# Mutants of a two-helix minibinder against FlgN

The target is the FlgN protein from Methylovirgula, possibly a single domain of it. The binder is a minibinder of 64 residues.

Target sequence: MPDSSTNKVPRRIGEAHGADEARQAALRETFSQTVERIERLVDLETATLEQYRPVDFSEFNHRKTHALLELDRAMRALGAQARDARMRGELDRLRAKLQRNLATLEIHLKAVRQVCSLITRAIETEESDGTYSSSIYRRYEQS

Starting binder sequence: MDEAELRVALRYLRSLYAEASGDDPPPEALELALEREAEIERAVEMTRGGPLRFLDRWLFGIDA

Modelled complex:
């Protein structure tokens, strides 16, 4: 049975408040580290695409999915009352990097769709003219 | 097609022919290009529908 003495209440409240502040500070640091890690991942994919280097899209999709789960967990652990203007600023910055990443991916998607269209039209022309597919290869090398 | 899209398209075309059969690239070139399109389309949809959608909901509608 709990002791009914009067000595437990004020110190317990003060210690619980201080421990909660320390926990929230640690959780906020974890959140910031998570955001920065995601930003590096996103920036790497964007830079690789802008340099016209090959990208393993399956690997980056997997890493982005994992990163989103980690971010969701970090945000849930912080709770609504621990969220502040700095955290919003960090998320705004991450969002901007993701928007740039998406825009770069969309440029690549449009480009590859044009390639598919060019190849398709060349095949249809060769079938109409009786020409073999090697002429499509020569057209692309000349462009 | 703008200059950026053209530069990307030419690089994908060159890469696709380099990855095609050593004998005669077509029609394997179309198959490889379609596979690449599918890969990039999935990356676009994952990025838009995953982390960006999550952030948009948090930043503009998290109180739901």
């Amino acid at each position: 049975m709990p002791d009914s003495s009067t000595n437990k209440v004020p110190r317990r409240i003060g210690e619980a408040h201080g421990a909660d502040e320390a926990r929230q500070a640690a959780l906020r640091e974890t959140f910031s580290q998570t955001v920065e890690r995601i930003e590096r991942l996103v920036d790497l994919e964007t830079a690789t695409l802008e340099q016209y280097r090959p990208v393993d899209f399956s690997e980056f999709n997997h890493r982005k999915t994992h990163a989103l789960l980690e971010l969701d967990r970090a945000m849930r652990a912080l709770g609504a009352q621990a969220r502040d203007a700095r955290m919003r600023g960090e998320l705004d910055r991450l969002r901007a990097k993701l928007q740039r990443n998406l825009a770069t991916l969309e440029i690549h998607l449009k480009a590859v769709r044009q390639v598919c269209s060019l190849i398709t039209r060349a095949i249809e022309t060769e079938e109409s003219d009786g020409t073999y597919s090697s002429s499509i290869y020569r057209r692309y090398e000349q462009s | 097609m703008d200059e950026a899209e053209l530069r990307v398209a030419l690089r994908y075309l060159r890469s696709l022919y380099a990855e095609a059969s050593g004998d005669d690239p077509p029609p394997e070139a179309l198959e490889l290009a379609l596979e690449r399109e599918a890969e990039i389309e999935r990356a676009v949809e994952m990025t838009r529908g995953g982390p960006l959608r999550f952030l948009d909901r948090w930043l503009f509608g998290i109180d739901a």

All structures and outcomes below are computed, not measured, and whether any of these designs binds in reality is unknown.

The modelled site on the target is mostly helical. It runs from F57 through N61, K64, L68 and D72 to M75, continues through R83, L91, R95, L98 and L102, and then follows L105, H108, L109, V112 and C116 as far as E126. Y52 and R53 add a small loop contribution. Greasy side chains dominate, with charged ones (K64, R95, E106, K110, R113, E126) between them.

The starting binder meets this surface with two helices. In helix 1, V8 and A9 pack against the target's A111, Y12 hydrogen-bonds to H108, and L13 sits on V115. Helix 2 carries most of the contacts. L30 and L34 lie near C116, I40 covers F57, H108, L109 and V112, and V44 and L52 reach L102. F54 fills a pocket of L68, L71, D72 and M75, while L55 and L59 contact L91 and R95. Salt bridges join the binder's E37 and E41 to R113, R48 to E106, and D56 to R95.

Each mutant is compared with the parent sequence, meaning the best design so far. The starting binder is the first parent.

## 1. F54→Y

The F54→Y mutant leaves predicted binding essentially unchanged, so the parent sequence stays as it is. F54, in helix 2, packs on the target's L68, L71, D72 and M75. Y54 keeps all four contacts and adds a hydrogen bond to D72. Elsewhere, the binder's E5 gains a salt bridge with K110. The likely reason for the small effect is that tyrosine keeps the aromatic ring that fills this pocket; the added polar contacts bring no visible benefit.

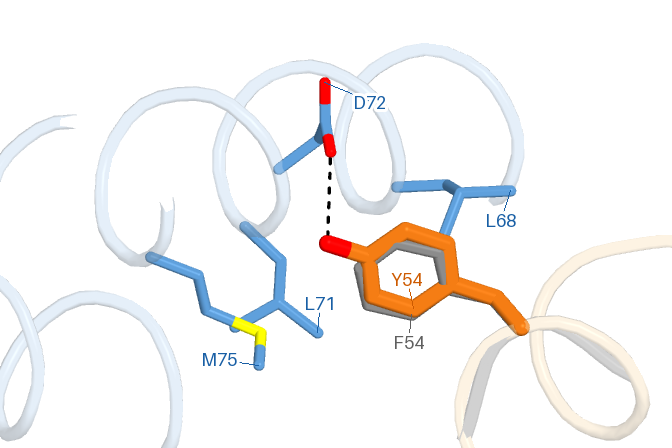
Close-up of F54→Y, with the old side chain in gray, the new one in orange and the target's L68, L71, D72 and M75 in blue. Here and below, any dashes link polar atoms that lie close in one sampled model; only those that persist from model to model count as bonds in the text.

## 2. L13→D, L30→M and L52→W

With L13→D, L30→M and L52→W combined, predicted binding is reduced, and the parent sequence is kept. In helix 1, L13 packs on V115, whereas D13 hardly reaches it. In helix 2, M30 keeps C116 and I119 but loses I123. W52 trades the contacts of L52 with Q99 and L102 for one with L68, while holding on to L98. Nearby, P51 loses L98 and L55 loses L91. A charged aspartate facing the greasy V115 is a plausible contributor, but the three edits come together and none can be singled out.

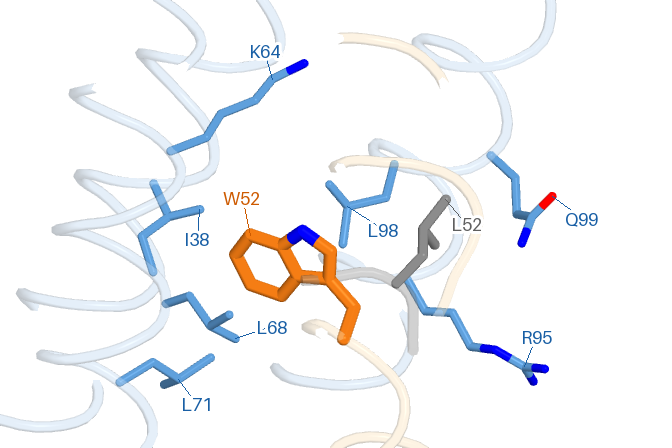
Close-up of L52→W, with the target's I38, K64, L68, L71, R95, L98 and Q99.

## 3. Y17→W, E37→D and I40→L

Predicted binding is about the same for the mutant carrying Y17→W, E37→D and I40→L, and the parent sequence does not change. Y17, in helix 1, has no steady contact with the target, and W17 only grazes I119. In helix 2, D37 keeps the salt bridge of E37 with R113 but loses the packing on V112 and R113. L40 makes the same contacts as I40, with F57, H108, L109 and V112. The new side chains largely resemble the old in charge or greasiness, which may explain the flat result.

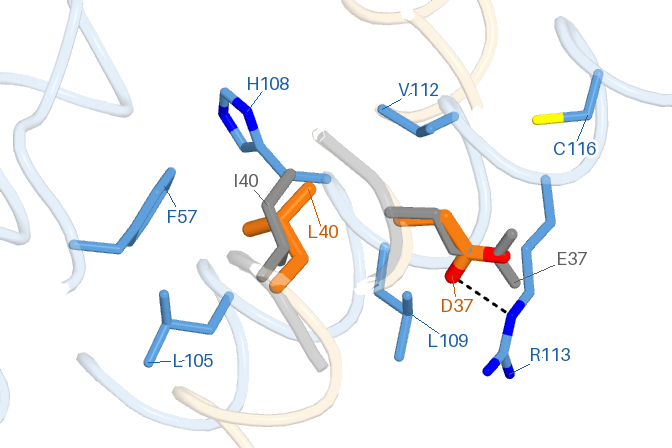
Close-up of I40→L and E37→D, with the target's F57, L105, H108, L109, V112, R113 and C116.

## 4. M1→S, L30→V and W58→V

The edits M1→S, L30→V and W58→V together give no clear change in predicted binding, so the parent sequence carries on. S1, in the N-terminal loop, loses the contact of M1 with Q114. In helix 2, V30 keeps I119 and I123 but gives up C116, and V58 keeps M75 but gives up R83. E5 gains a salt bridge with K110, while R7 loses its packing on Y52. The contacts lost here are apparently not critical in the prediction, although compensation among the edits cannot be excluded.

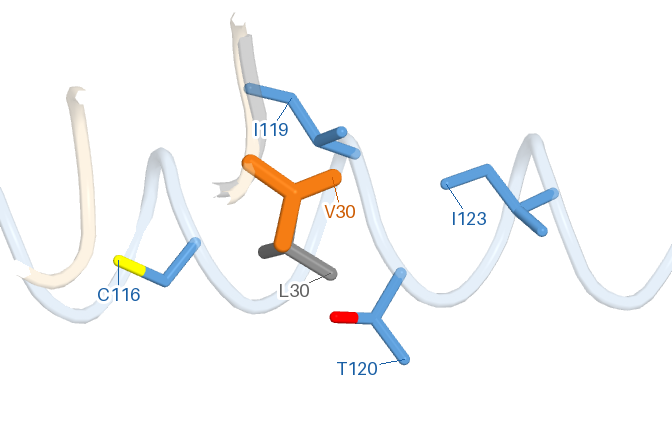
Close-up of L30→V, with the target's C116, I119, T120 and I123.

## 5. W58→F

For the single edit W58→F, predicted binding is unchanged within the resolution of the comparison, and the parent sequence stands. W58 lies late in helix 2, against M75 and R83. F58 keeps both contacts and also touches L91. A smaller aromatic ring seems to serve as well as the larger one here, probably because it still offers a greasy face to M75.

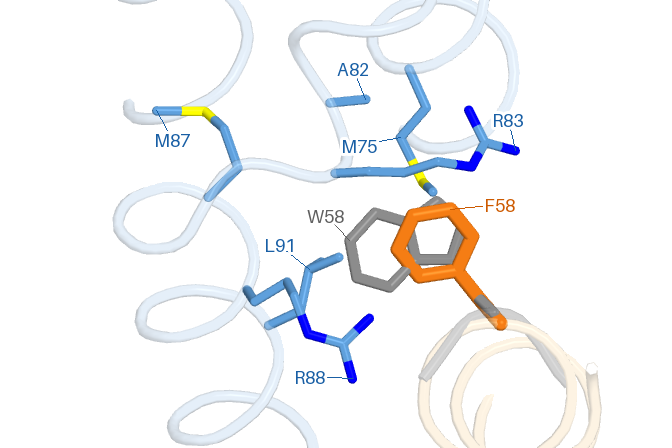
Close-up of W58→F, with the target's M75, A82, R83, M87, R88 and L91.

## 6. E37→L

The edit E37→L improves predicted binding, and this mutant becomes the new parent sequence. E37 sits in helix 2, where it packs on V112 and R113 and forms a salt bridge with R113. L37 gives up that salt bridge, keeps both packing contacts and adds C116. In helix 1, L13 and Y17 each gain a contact with I119, and E5 pairs with K110. A plausible reading is that removing a charge beside the greasy V112 outweighs the lost salt bridge, particularly as the binder's E41 still pairs with R113.

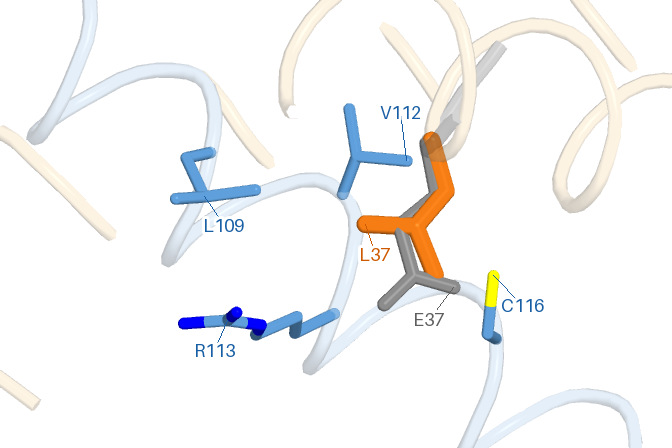
Close-up of E37→L, with the target's L109, V112, R113 and C116.

## 7. E5→T, R11→F and P26→R

Combining E5→T, R11→F and P26→R improves predicted binding again, and all three edits pass into the parent sequence alongside L37. In helix 1, T5 loses the salt bridge of E5 with K110 but still packs on K110 and adds A111. F11 packs on Y52, as R11 does. At the start of helix 2, P26 touches only I123. R26 keeps that contact, forms a salt bridge with E126 and hydrogen-bonds to the backbone of A122. The opposite charges of R26 and E126 offer the clearest candidate reason, but the mutant does not separate the three edits.

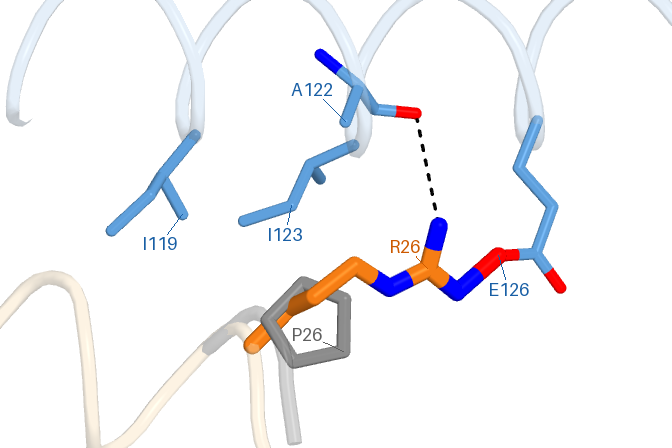
Close-up of P26→R, with the target's I119, A122, I123 and E126.

## 8. M46→I

M46→I leaves predicted binding much as it was, and the parent sequence is retained. M46, in helix 2, packs on N61, K64 and T65, while I46 keeps only N61. These contacts, made at a largely polar patch of the target, seem to contribute little to the prediction.

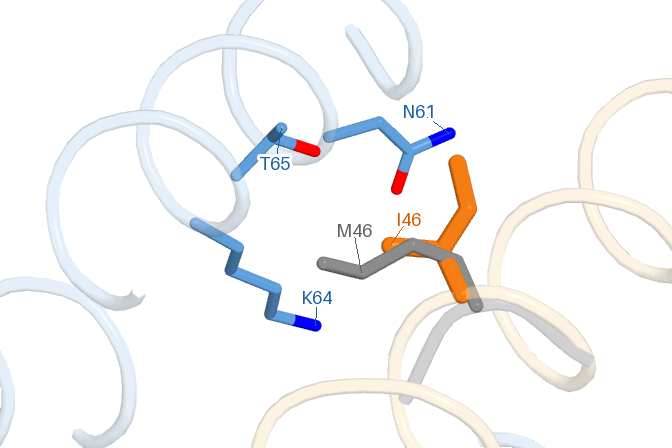
Close-up of M46→I, with the target's N61, K64 and T65.

## 9. F54→Y

F54→Y, now made in the newer parent sequence, again has no clear effect on predicted binding, and F54 remains. Y54 packs on the same L68, L71, D72 and M75 and forms a hydrogen bond to D72. As in the earlier background, the retained aromatic ring probably accounts for the similarity.

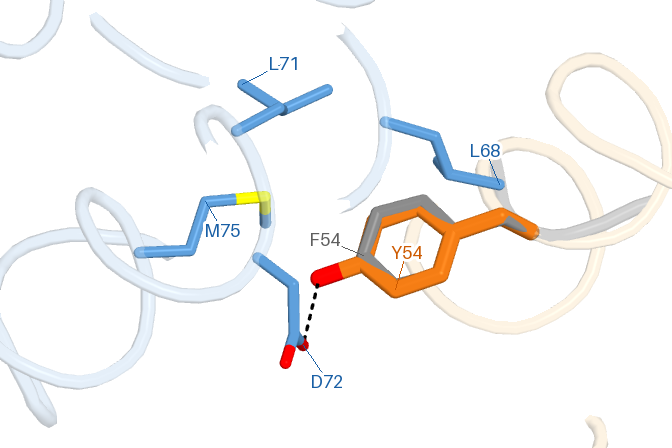
Close-up of F54→Y in the newer parent, with the target's L68, L71, D72 and M75.

## 10. L30→P, T47→Y and P51→Q

The triple mutant L30→P, T47→Y and P51→Q has reduced predicted binding, so the parent sequence is kept. All three positions are in helix 2. P30 exchanges the contact of L30 with C116 for one with I123. Y47 gives up the hydrogen bond of T47 to K64, gains one to N101 and packs on L98, N101 and L102. Q51 loses the packing of P51 on L68 and L98. In helix 1, L13 and Y17 also lose I119. Proline fits poorly inside a helix, and polar glutamine replaces a greasy contact; either could contribute, but the edits are not separated.

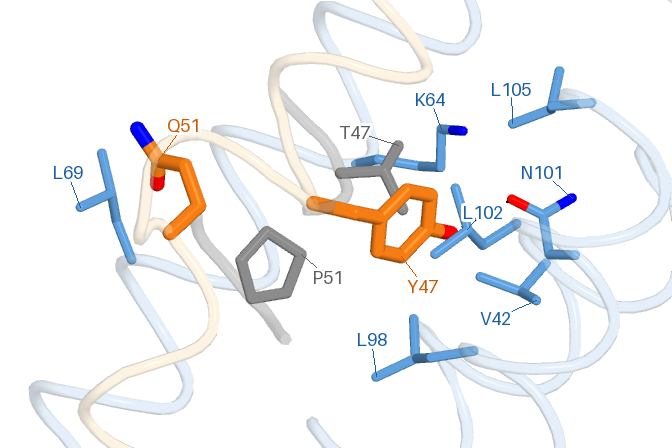
Close-up of T47→Y and P51→Q, with the target's V42, K64, L69, L98, N101, L102 and L105.

## 11. A43→R

A43→R reduces predicted binding, and the parent sequence keeps its alanine. A43 sits in helix 2 against F57 and L105. R43 holds those contacts and adds more, including a salt bridge with E45 and a hydrogen bond to N61. It also brings a positive charge close to K64. Around it, R36 and I40 lose F57, and V44 loses E106. Repulsion from K64 is a reasonable explanation, and the extra contacts evidently do not make up for the cost.

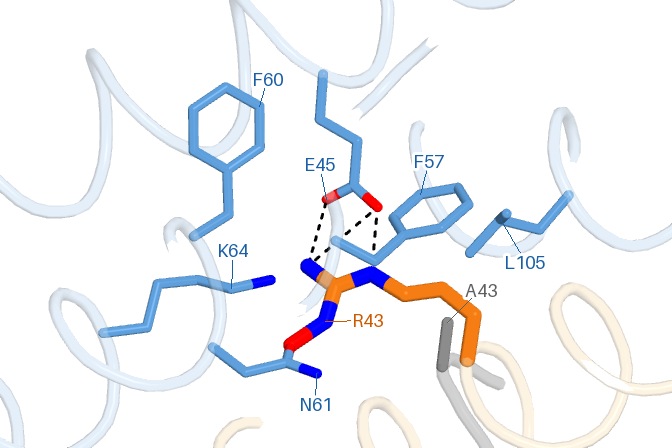
Close-up of A43→R, with the target's E45, F57, F60, N61, K64 and L105.

## 12. L37→A

Shortening the side chain with L37→A produces no clear difference in predicted binding, and the parent sequence retains L37. L37 packs on V112, R113 and C116; A37 only brushes L109 and V112. Since alanine performs about as well as leucine, the earlier gain from E37→L may owe more to removing the charge than to leucine's own contacts.

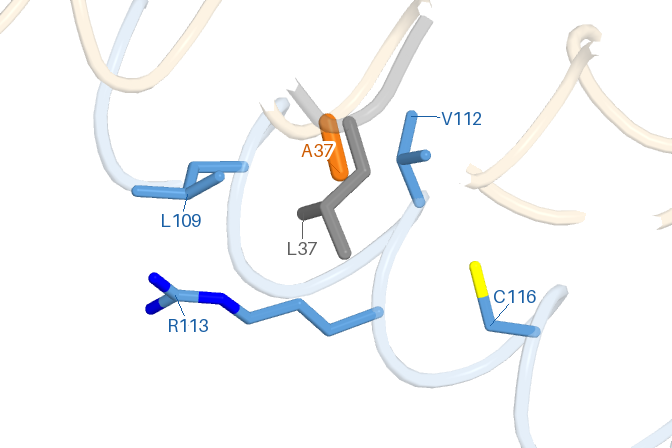
Close-up of L37→A, with the target's L109, V112, R113 and C116.

## 13. R26→F

Predicted binding is reduced by R26→F, and R26 stays in the parent sequence. R26 pairs with E126, hydrogen-bonds to the backbone of A122 and packs on I123. F26 still packs on A122, I123 and E126 but has neither polar interaction. Y17 also loses I119. The missing charge opposite E126 is the likeliest cause, and here position 26 is tested alone.

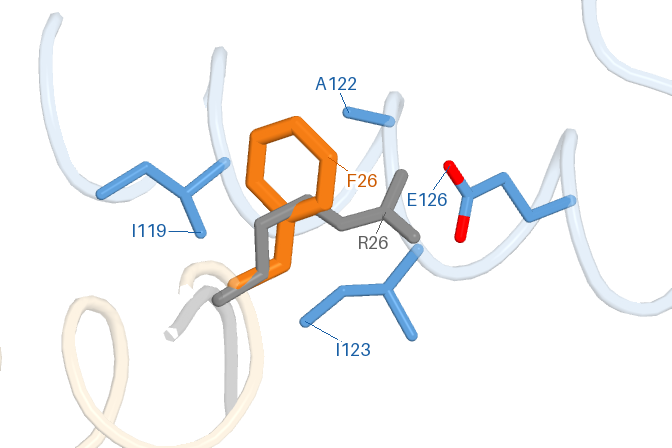
Close-up of R26→F, with the target's I119, A122, I123 and E126.

## 14. R48→N

The R48→N mutant matches the parent sequence in predicted binding, and R48 is kept. R48, in helix 2, packs on L102 and forms a salt bridge with E106. N48 retains L102 but loses the salt bridge. In the prediction, this charge pair therefore seems dispensable; the contacts alone do not show why.

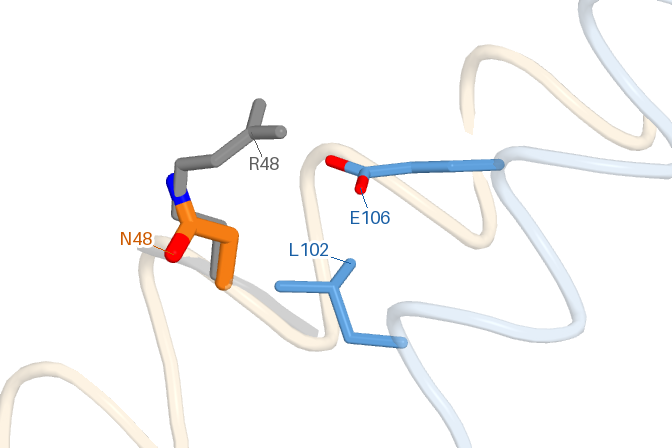
Close-up of R48→N, with the target's L102 and E106.

## 15. T5→F, V44→M and F54→V

With T5→F, V44→M and F54→V in place, predicted binding is reduced, and the parent sequence is unaltered. F5 adds Q114 to the contacts with K110 and A111, and M44 adds L109 to those with L102, L105 and E106. V54, by contrast, loses L71 and D72 and keeps only L68 and M75. The smaller, non-aromatic side chain at position 54 may underfill its pocket, though the combination does not prove it.

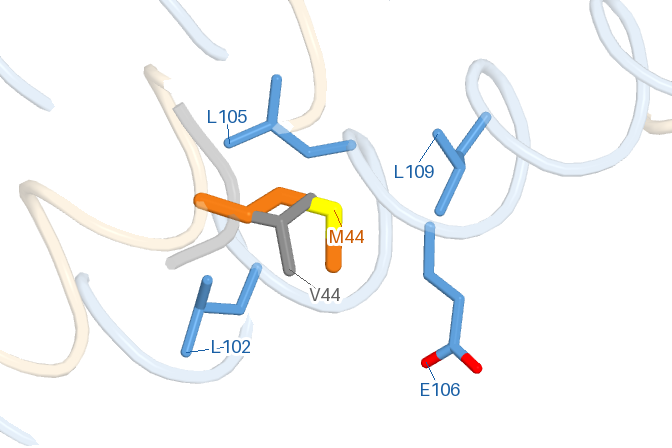
Close-up of V44→M, with the target's L102, L105, E106 and L109.

## 16. R7→K, F11→H and A43→M

The edits R7→K, F11→H and A43→M leave predicted binding about level, so the parent sequence is not replaced. In helix 1, K7 makes the same marginal contact with Y52 as R7, and H11 still packs on Y52. In helix 2, M43 keeps F57 and L105 and adds E45 and N61, while M46 loses T65. An uncharged side chain at position 43 avoids the repulsion from K64 suggested for arginine, which may be why the larger methionine is tolerated.

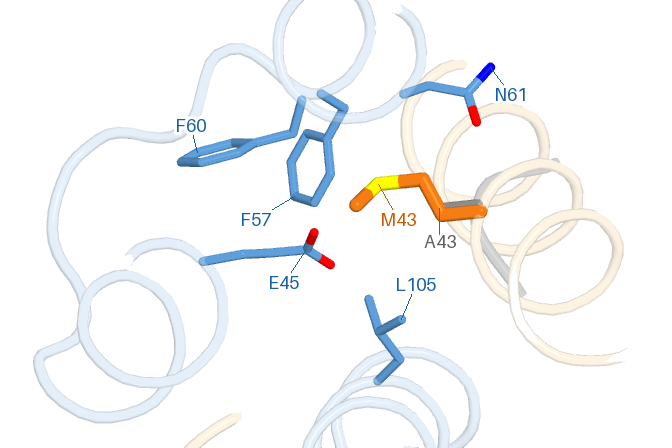
Close-up of A43→M, with the target's E45, F57, F60, N61 and L105.

## Final design

The best design is the parent sequence set by the E5→T, R11→F and P26→R mutant, which also carries E37→L. Its predicted binding is improved over the starting binder.

Final binder sequence: MDEATLRVALFYLRSLYAEASGDDPRPEALELALERLAEIERAVEMTRGGPLRFLDRWLFGIDA

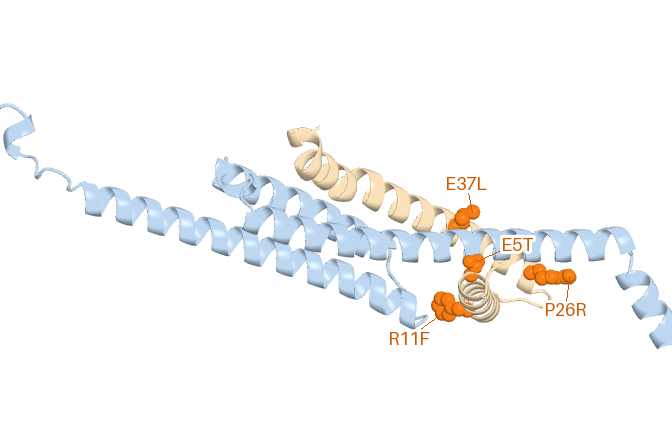
The whole final complex, with the target in pale blue, the binder in pale orange and the side chains that differ from the start as orange spheres.

## What this target wants from a binder

The predictions favor a second helix that lays greasy side chains along the target. I40 serves the patch of F57, H108, L109 and V112, where leucine also appears acceptable. V44 and L52 cover the L102 region, and L55 and L59 cover L91; their importance is inferred from contacts, not from isolated edits. Position 54 favors an aromatic side chain: tyrosine matches phenylalanine in two backgrounds, while valine appears only in a weaker combination.

Position 37, beside V112 and C116, favors an uncharged side chain. Leucine improves on glutamate, and alanine does about as well as leucine. Position 26 favors arginine over phenylalanine, in keeping with its pairing to E126, but its advantage over proline was seen only alongside other edits. Position 43 accepts alanine and, in combination, methionine; arginine near K64 is best avoided.

Charge pairs are not equally valuable. Losing the one between R48 and E106 costs nothing clear, and the gain at position 37 comes despite losing one with R113. Positions 46 and 58 also tolerate smaller side chains, with valine at 58 tested only in company. More doubtful cautions, each drawn from combined edits, are to avoid aspartate at position 13, proline at position 30 and glutamine at position 51. Overall, the predictions reward matching the local surface more than adding contacts.